A phenylalanine on a strand, flanked by helices, marked the site on mitochondrial glutaredoxin-2 from Endopterygota where an antibody Fv was modelled. All structures and binding effects here were computed, not measured, and may be mistaken.

Target: MSSKKLDLVKKLIESDFVVIFSKTFCPHCNVTKNIFEDIDQNFTAIELDRRKDCEEIQKVLKRITGARTVPRVFVNGVFIGGASDVKELYENGDLLKYLNNYNRT

Starting design: VH: DVQLVESGGGLVQPGGSRKLSCAASGFDFDEYDMHWVRQAPEKGLEWVAYISDEGDDKYYADTVKGRFTISRDNPKNTLFLQMTSLRSEDTAMYYCARDQQLVISTYGIMDVWGAGTTVTVSS VL: DIQLTQSPASLAVSLGQRVTISCRASESNSEDADKYMQWYQQKPGQPPKLLIYAALVLRSGVPARFSGSGSGTDFSLNIHPVEEDDIAMYFCQQSASFPITFGGGTKLEIK

Backbone model:
């Protein structure tokens, strides 16, 4: 495993309770951000299209999540899915359950 | 297609040796930690061994420590389990499994499994 | 070592019913213990298949009728509604510490 870029991605995932790997003009990413805003949950968005290492980070995201697509959403270090996964959790009321369960305080 | 295929099982006498292979395809094998897990006939699952992606970290269940060695050949996309001093209790289906880091800094989320190979230890 | 106790060991239910399978850990060393609990399904003659990781999160492609819950030392797998495709063994598994351990398994049958 390429340890340097993996370590960077792990640090980004650990930088906040909710971390969204995103691209600034991605419609699915914006829907996902709006879901977290709707439930008053702070998050950090990592805008990959604003980074020179975008492709390397997406390779690592593919390794650890199974896909390189955005968004990739993490709660307290746990990968919880992409846009459709988060939307389903939000619509069925389970998203708050995940946030409360993985809470760091 | 992500796939793991075990081979090298069969009948062996107590005290004997056997080397199992697991051929990986459809993913970058050298980027994944790997496991061996076994299942005795009509029994549950027992974790056997772990190896890191570079092969520099290894862990074993107490039941096999000192008798089994996990190893890998990354250029050949192959995982191995060298078994020695085999006992009747080692009779099982042996699975290889890929570790997926869906929770960062943890080990043991096994997202892809092979079909297994059977080792039978009998006199 | 963390020992996992599953209950029941087996059950038979009618199609459409709710099933709850329990898994209890012998110890919990942190408030994050739920991040390290997995559930696997093993259909007859097949290898195990990951259903749920981190106690709650469904693996991509797993039907929404499966759900996980619990924290600390007490965890559950829920199946509702039960379908014929769910005939399998179910195992909980912890990854909080080495050695990695599995529960004893629960056999689900349809009557």
């Amino acid at each position: 495993m390429s340890s340097k870029k993996l370590d960077l991605v792990k640090k980004l995932i650990e930088s906040d309770f909710v971390v969204i790997f995103s691209k600034t003009f991605c419609p699915h990413c914006n829907v996902t951000k709006n879901i977290f805003e709707d439930i008053d949950q702070n998050f950090t968005a990592i805008e990959l299209d604003r980074r020179k290492d975008c492709e390397e980070i997406q390779k690592v995201l593919k390794r650890i999540t199974g896909a390189r697509t955005v968004p990739r959403v993490f709660v307290n270090g746990v990968f919880i899915g992409g846009a459709s996964d988060v939307k389903e959790l939000y619509e069925n009321g389970d998203l708050l359950k995940y946030l409360n369960n993985y809470n760091r305080t | 297609d992500v796939q793991l295929v075990e081979s090298g099982g069969g009948l062996v006498q107590p005290g004997g040796s056997r080397k199992l292979s697991c051929a990986a395809s459809g993913f970058d094998f050298d980027e994944y930690d790997m496991h061996w897990v076994r299942q005795a006939p009509e029994k549950g699952l027992e974790w056997v061994a772990y190896i890191s992606d570079e092969g520099d970290d290894k862990y074993y269940a107490d039941t096999v420590k000192g008798r089994f060695t996990i190893s890998r050949d990354n250029p050949k996309n192959t995982l191995f389990l060298q078994m020695t001093s085999l006992r009747s209790e080692d009779t099982a289906m042996y699975y290889c499994a890929r570790d997926q880091q869906l929770v960062i800094s943890t080990y043991g989320i096994m997202d892809v499994w092979g079909a297994g190979t059977t080792v039978t230890v009998s006199s | 070592d963390i020992q996992l106790t599953q209950s029941p060991a087996s059950l038979a239910v009618s199609l459409g019913q709710r099933v709850t399978i329990s898994c209890r850990a012998s110890e919990s060393n942190s408030e994050d213990a739920d991040k390290y609990m997995q559930w696997y399904q093993q259909k007859p003659g097949q290898p195990p298949k990951l259903l749920i990781y981190a106690a709650l999160v469904l693996r991509s492609g797993v039907p929404a009728r499966f759900s996980g819950s619990g924290s600390g030392t007490d965890f559950s797998l829920n199946i509702h509604p039960v379908e014929e495709d769910d005939i399998a063994m179910y195992f909980c598994q912890q990854s909080a510490s080495f050695p990695i351990t599995f529960g004893g398994g629960t056999k689900l049958e349809i009557k």

Numbering ran sequentially along each chain. Each step mutated the best design so far, the incumbent.

Step 1 combined heavy-chain Q100T with light-chain L58F. The glutamine had hydrogen-bonded to target Arg63, and the leucine had grazed target Tyr98. The variant's predicted engagement with the target faded sharply. No reliable pose emerged, so the loss could not be traced to either mutation.

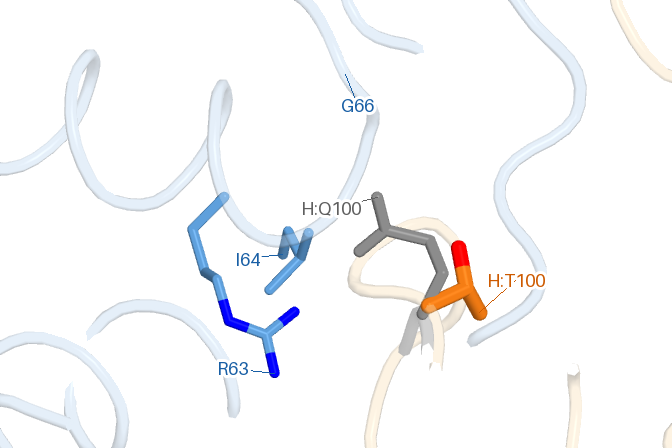
Heavy-chain Q100T, overlaid on the incumbent's pose, with the old side chain gray, the new one orange, and target Arg63, Ile64 and Gly66 blue. Throughout, dashed lines are the polar contacts of just the one model drawn; the text counts only contacts that most of the models share.

Step 2 made light-chain Y53F at a framework tyrosine that lay against target Phe79 and hydrogen-bonded to its backbone. Against the incumbent, the variant was predicted to bind far more weakly. It could not be placed with confidence. Since phenylalanine lacks only the hydroxyl, that hydrogen bond was probably an anchor.

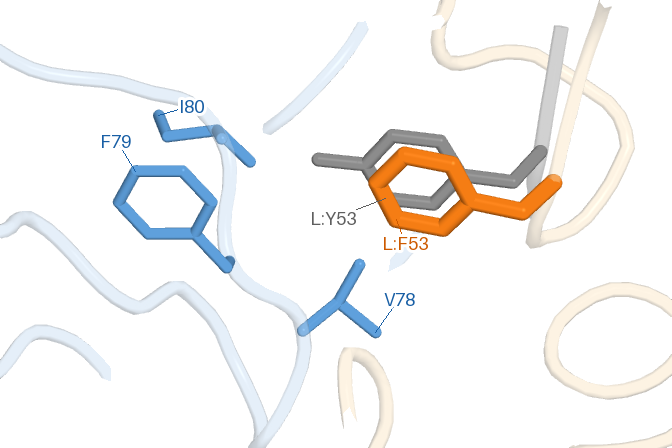
Light-chain Y53F beside target Val78, Phe79 and Ile80.

Step 3 tried light-chain L56Y. The leucine had rested on target Tyr98, Asn101 and Tyr102, its backbone bonded to the first of these. As a binder, the variant likely ranked alongside the incumbent, which stayed. Tyrosine kept those contacts, suggesting that its extra bulk added little, and heavy-chain Tyr32 gained a hydrogen bond to the target's Arg63 backbone.

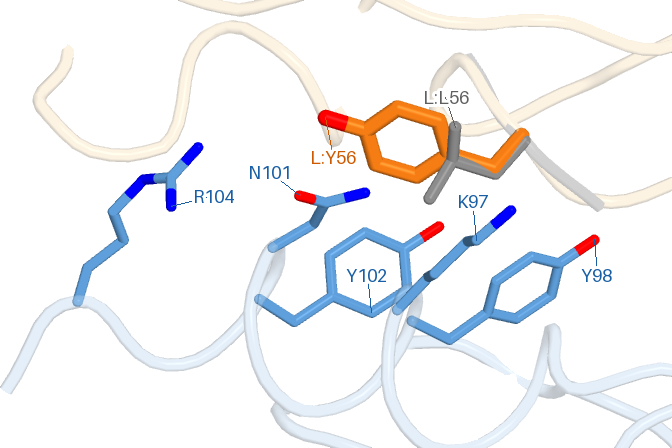
Light-chain L56Y beside target Tyr98, Asn101 and Tyr102.

Step 4 introduced light-chain E31P in CDR-L1, where the glutamate had no lasting target contact. Engagement likely intensified, and the variant became the incumbent. Proline only brushed target Arg104, while packing lapsed between heavy-chain Ile104 and target Lys10, and between light-chain Asp34 and target Tyr102. The contacts did not explain the gain; proline may have stiffened the loop.

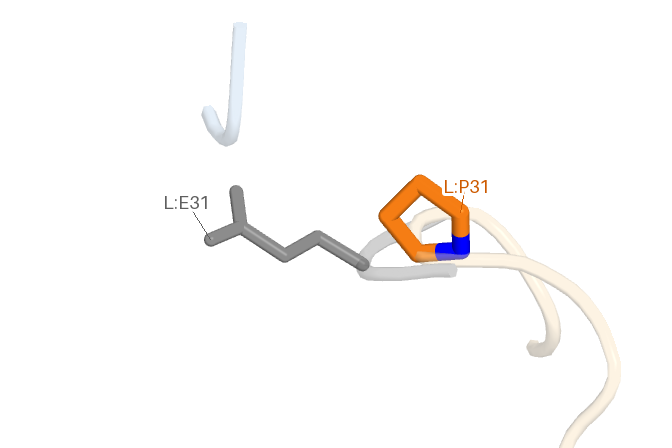
Light-chain E31P, with no target residue near enough to draw.

Step 5 paired heavy-chain E31D and Q100H. The glutamate had met target Arg63 through packing and a backbone hydrogen bond, while the glutamine now only skimmed target Arg63 through Gly66. Modelled binding was weaker than the incumbent's. Aspartate kept the old contacts, histidine bonded to the backbone of target Arg63 and Ile64 and leaned on the latter, and heavy-chain Ile104 regained target Lys10. These additions left the decline unexplained.

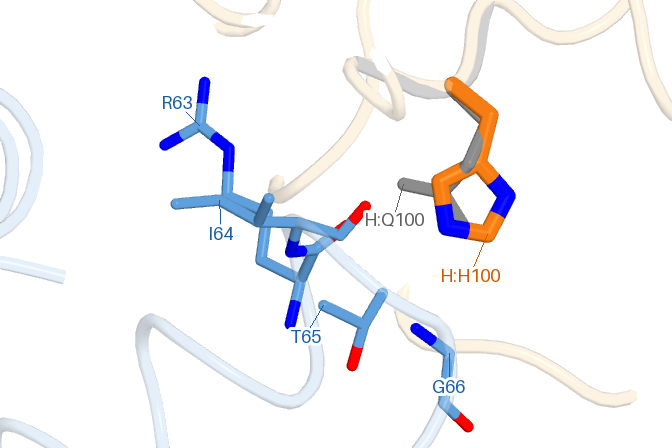
Heavy-chain Q100H beside target Arg63, Ile64, Thr65 and Gly66.

Step 6 made heavy-chain Y32F in CDR-H1, where the tyrosine had lightly touched target Lys62 and Arg63. The variant likely ranked above the incumbent as a binder and replaced it. Phenylalanine grazed only target Arg63, and heavy-chain Ile104 again met target Lys10. Shedding a hydroxyl with no steady partner may have made the ring easier to bury.

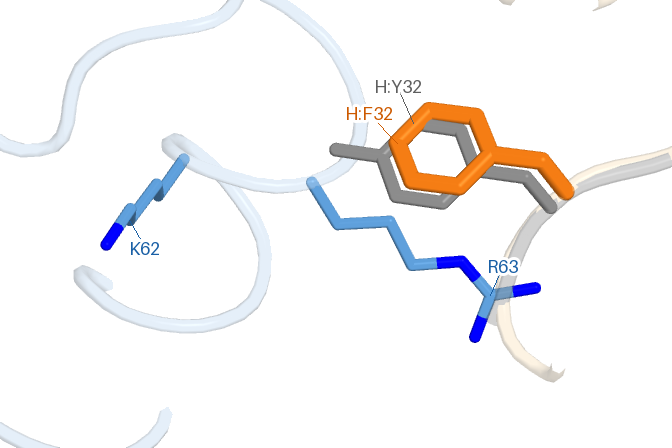
Heavy-chain Y32F beside target Lys62 and Arg63.

Step 7 joined light-chain D34R and L56V. The aspartate had hydrogen-bonded to target Asn101 and formed a salt bridge with target Arg104; the leucine lay on the same helix. Engagement likely faded. Arginine touched target Asn101 and bonded to its backbone, valine preserved the leucine's contacts, and the backbone of light-chain Leu58 bonded to target Tyr98. Trading a salt bridge for like charges was a plausible cause, though neither mutation was tested alone.

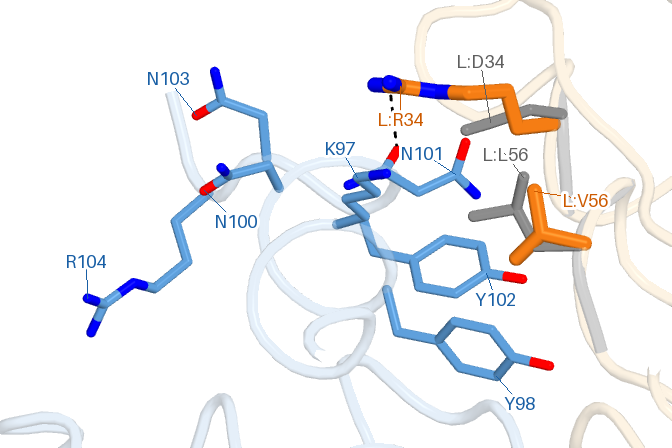
Light-chain L56V and D34R beside target Tyr98, Asn101, Tyr102 and Arg104.

Step 8 tried heavy-chain S105N in CDR-H3, where the serine had scarcely reached target Lys10 and Glu14. The variant was predicted to bind tighter than the incumbent and was carried forward. Asparagine hydrogen-bonded to both residues, probably because its longer amide side chain could accept from the lysine and donate to the glutamate.

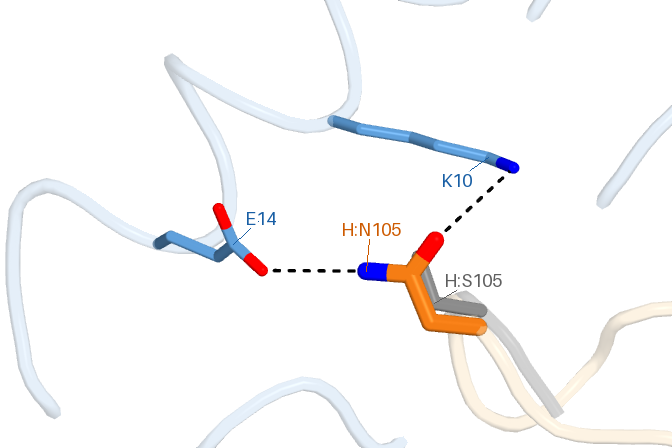
Heavy-chain S105N beside target Lys10 and Glu14.

Step 9 combined light-chain Y53Q and V57I. The tyrosine had held target Phe79, and the valine had nestled among target Ile80, Tyr98 and Tyr102. As a binder, the variant likely ranked far below the incumbent. Its pose was uncertain. Losing the tyrosine may have sufficed, as in step 2, but crowding by isoleucine could not be excluded.

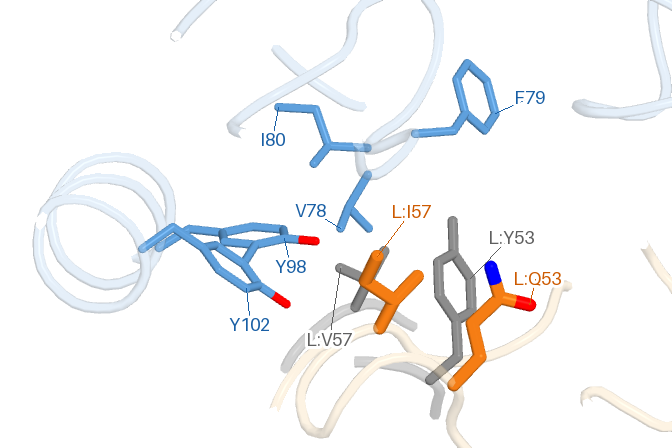
Light-chain V57I and Y53Q beside target Phe79, Ile80, Tyr98 and Tyr102.

Step 10 made heavy-chain Q101V and light-chain L56I. The glutamine had hydrogen-bonded to target Lys10, and the leucine had covered target Tyr98, Asn101 and Tyr102. Predicted engagement diminished. Valine lay against target Ile64 instead, isoleucine retained the leucine's contacts, and heavy-chain Leu102 added a backbone bond to target Ile64. The lost lysine bond or a poorer fit of isoleucine could have been responsible.

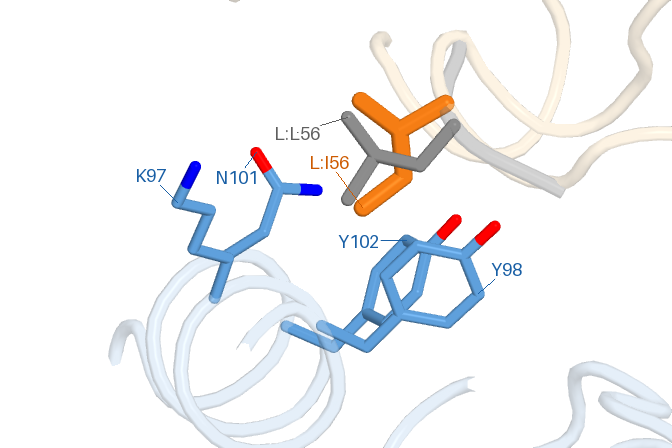
Light-chain L56I beside target Tyr98, Asn101 and Tyr102.

Step 11 brought together heavy-chain L102R and light-chain A54L. The leucine had paired backbone to backbone with target Phe79; the alanine had sat against target Val78 and Tyr102, its backbone bonded to the latter. Computed binding was much weaker than the incumbent's. No trustworthy pose remained. Either charge near a nonpolar patch or bulk in the alanine's place might have disrupted the fit.

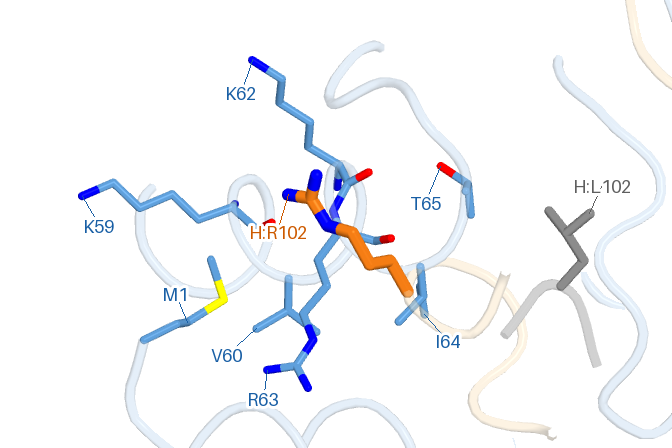
Heavy-chain L102R, overlaid on the incumbent's pose, near target Arg63, Ile64 and Thr65.

Step 12 tried light-chain Y53N, at the tyrosine bonded to the target's Phe79 backbone. The variant likely ranked far beneath the incumbent as a binder. It found no dependable placement. Asparagine can donate a hydrogen bond, but it was presumably too short and offered no ring for packing.

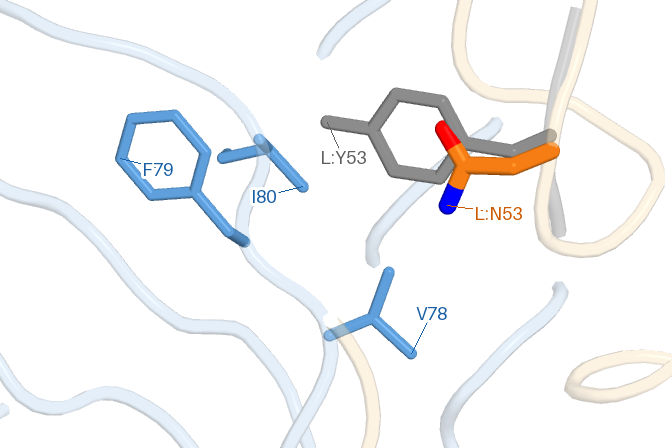
Light-chain Y53N beside target Val78, Phe79 and Ile80.

Step 13 made light-chain K35R. The lysine had bonded to the target's Asn76 backbone and lain across target Val78 and Tyr102. Engagement likely remained steady, and the incumbent stayed. Arginine kept the hydrogen bond without the packing, suggesting that either long, positive donor could serve.

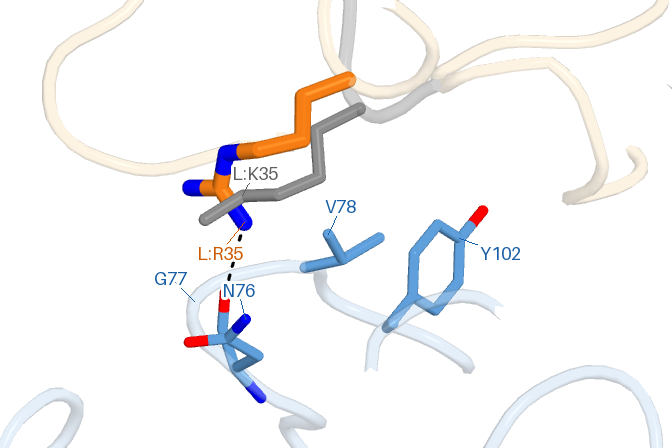
Light-chain K35R beside target Asn76, Val78 and Tyr102.

Step 14 paired heavy-chain D53E and Q100E. The aspartate had formed a salt bridge with target Arg63, and the glutamine had skirted target Arg63 through Gly66. The variant was expected to bind far more weakly than the incumbent. The bridge survived, but heavy-chain Glu100 had no stable contact. Heavy-chain Gln101 and Asn105 both lost their bonds to target Lys10, although the former picked up target Ile64. An unpartnered charge may have unsettled CDR-H3, but the mutations were not separated.

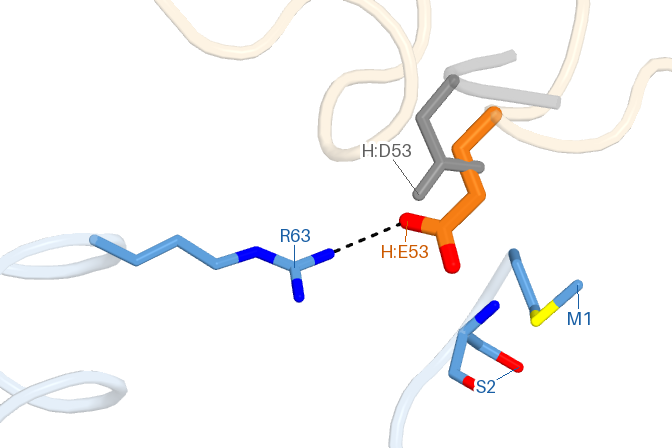
Heavy-chain D53E beside target Met1, Ser2 and Arg63.

Step 15 combined heavy-chain E31M and light-chain Y53M. The glutamate had touched target Met1 and Arg63, and the tyrosine had gripped target Phe79. As a binder, the variant likely fell far below the incumbent. No convincing pose formed. Methionine could not replace the tyrosine's hydroxyl, which fitted the earlier losses there, although the heavy-chain mutation may have contributed.

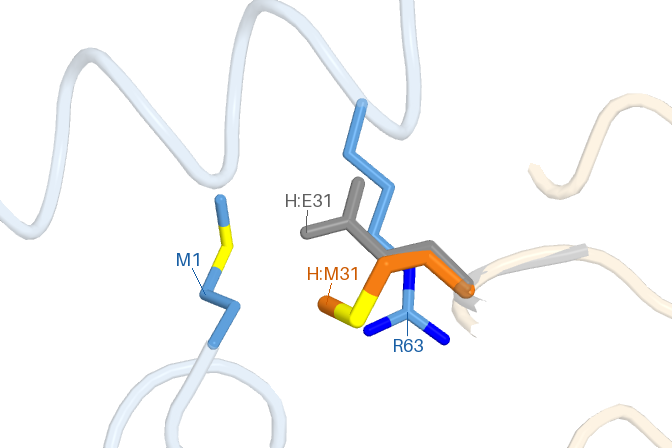
Heavy-chain E31M, overlaid on the incumbent's pose, near target Met1 and Arg63.

Step 16 tried heavy-chain D57E in CDR-H2, where the aspartate had no persistent target contact. Predicted engagement held about level, and the incumbent was retained. Glutamate found no partner either, which probably explained the indifference, though heavy-chain Asn105 lost its bond to target Lys10.

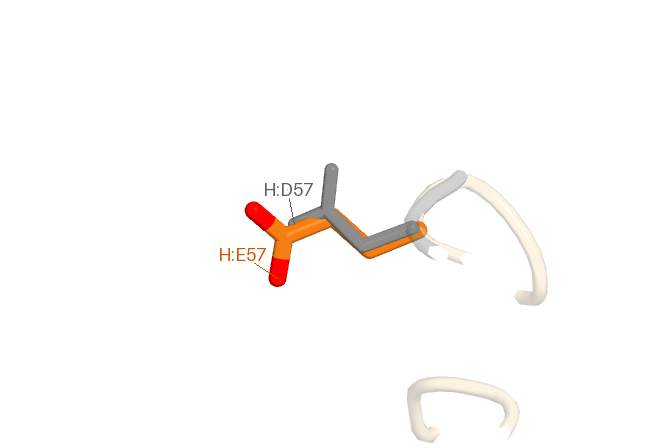
Heavy-chain D57E, with no target residue within drawing range.

Step 17 coupled heavy-chain D57E with heavy-chain L102F. The aspartate had no steady target partner, and the leucine held target Phe79 only through the backbone. The variant was modelled to bind tighter and became the incumbent. Phenylalanine kept that bond and added packing against target Thr65 and Phe79, while glutamate stayed unengaged. Since D57E alone had been neutral, the larger ring probably supplied the gain.

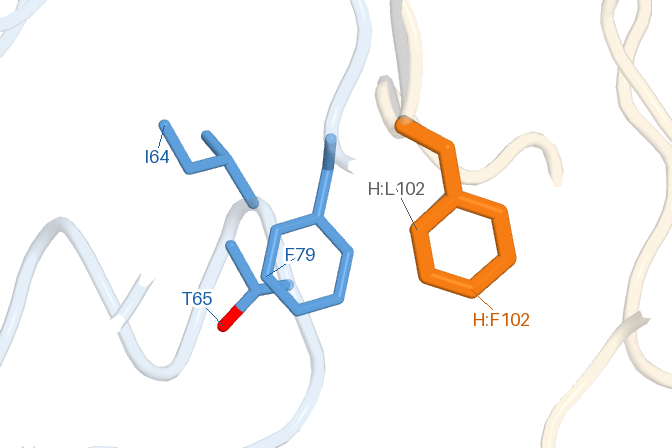
Heavy-chain L102F beside target Ile64, Thr65 and Phe79.

Step 18 made heavy-chain Y107R and light-chain R59V, replacing residues without steady target contacts. The variant likely ranked above the incumbent as a binder, and both mutations were kept. Neither new residue engaged the target, although heavy-chain Gln101 settled against target Ile64. The benefit was presumably indirect and could not be assigned to either mutation.

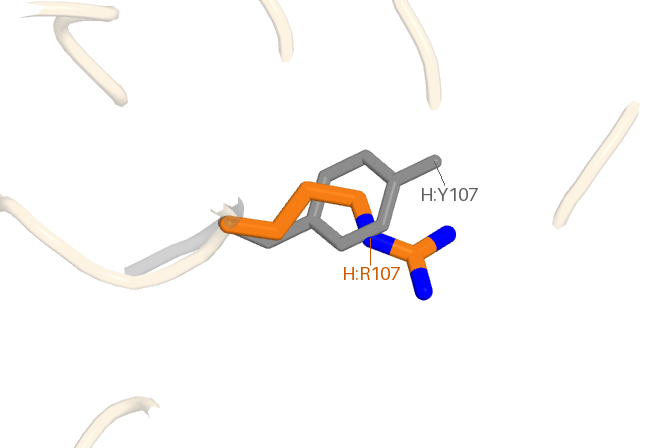
Heavy-chain Y107R, with no target residue close enough to show.

The best design carried heavy-chain Y32F, D57E, L102F, S105N and Y107R with light-chain E31P and R59V. Its interface was confidently modelled, and it was predicted to bind far better than the starting design.

Final design: VH: DVQLVESGGGLVQPGGSRKLSCAASGFDFDEFDMHWVRQAPEKGLEWVAYISDEGDEKYYADTVKGRFTISRDNPKNTLFLQMTSLRSEDTAMYYCARDQQFVINTRGIMDVWGAGTTVTVSS VL: DIQLTQSPASLAVSLGQRVTISCRASESNSPDADKYMQWYQQKPGQPPKLLIYAALVLVSGVPARFSGSGSGTDFSLNIHPVEEDDIAMYFCQQSASFPITFGGGTKLEIK

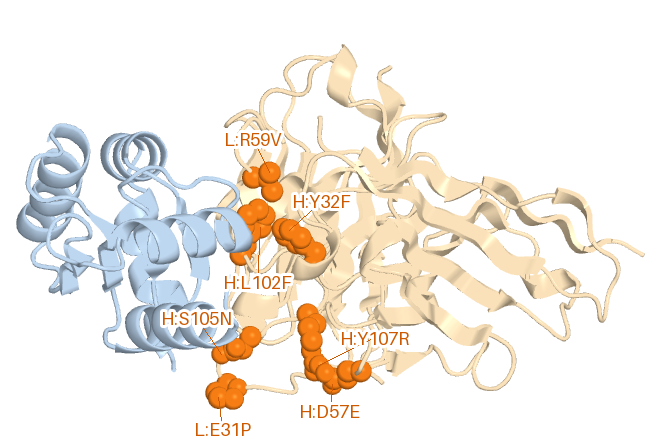
The final complex, with the target pale blue, the binder pale orange, and side chains that differ from the start as orange spheres.

The predictions favored a binder anchored on the target's strand. Light-chain Tyr53 appeared to need its ring-borne hydroxyl for the target's Phe79 backbone, as every variant lacking it fared far worse. Heavy-chain positions 102 and 104 paired their backbones with target Phe79 and Gly77, and that loop suited an aromatic ring at 102, nonpolar Val103 and Ile104, and amides at 101 and 105 for target Lys10, the latter also reaching target Glu14. Heavy-chain Glu31, Phe32 and the acidic Asp53 surrounded target Arg63.

Around target Tyr98 and Tyr102, the favored surface was nonpolar: light-chain Ala54, Val57, and leucine or tyrosine at 56. Nearby, the light chain kept aspartate at 34 and accepted lysine or arginine at 35. Peripheral changes also helped, notably light-chain Pro31. Less certainly, because these came only in pairs, the predictions argued against replacing heavy-chain Gln100 or Gln101, charging heavy-chain 102, reversing the charge at light-chain 34, enlarging light-chain 54, or putting a beta-branched side chain at light-chain 56.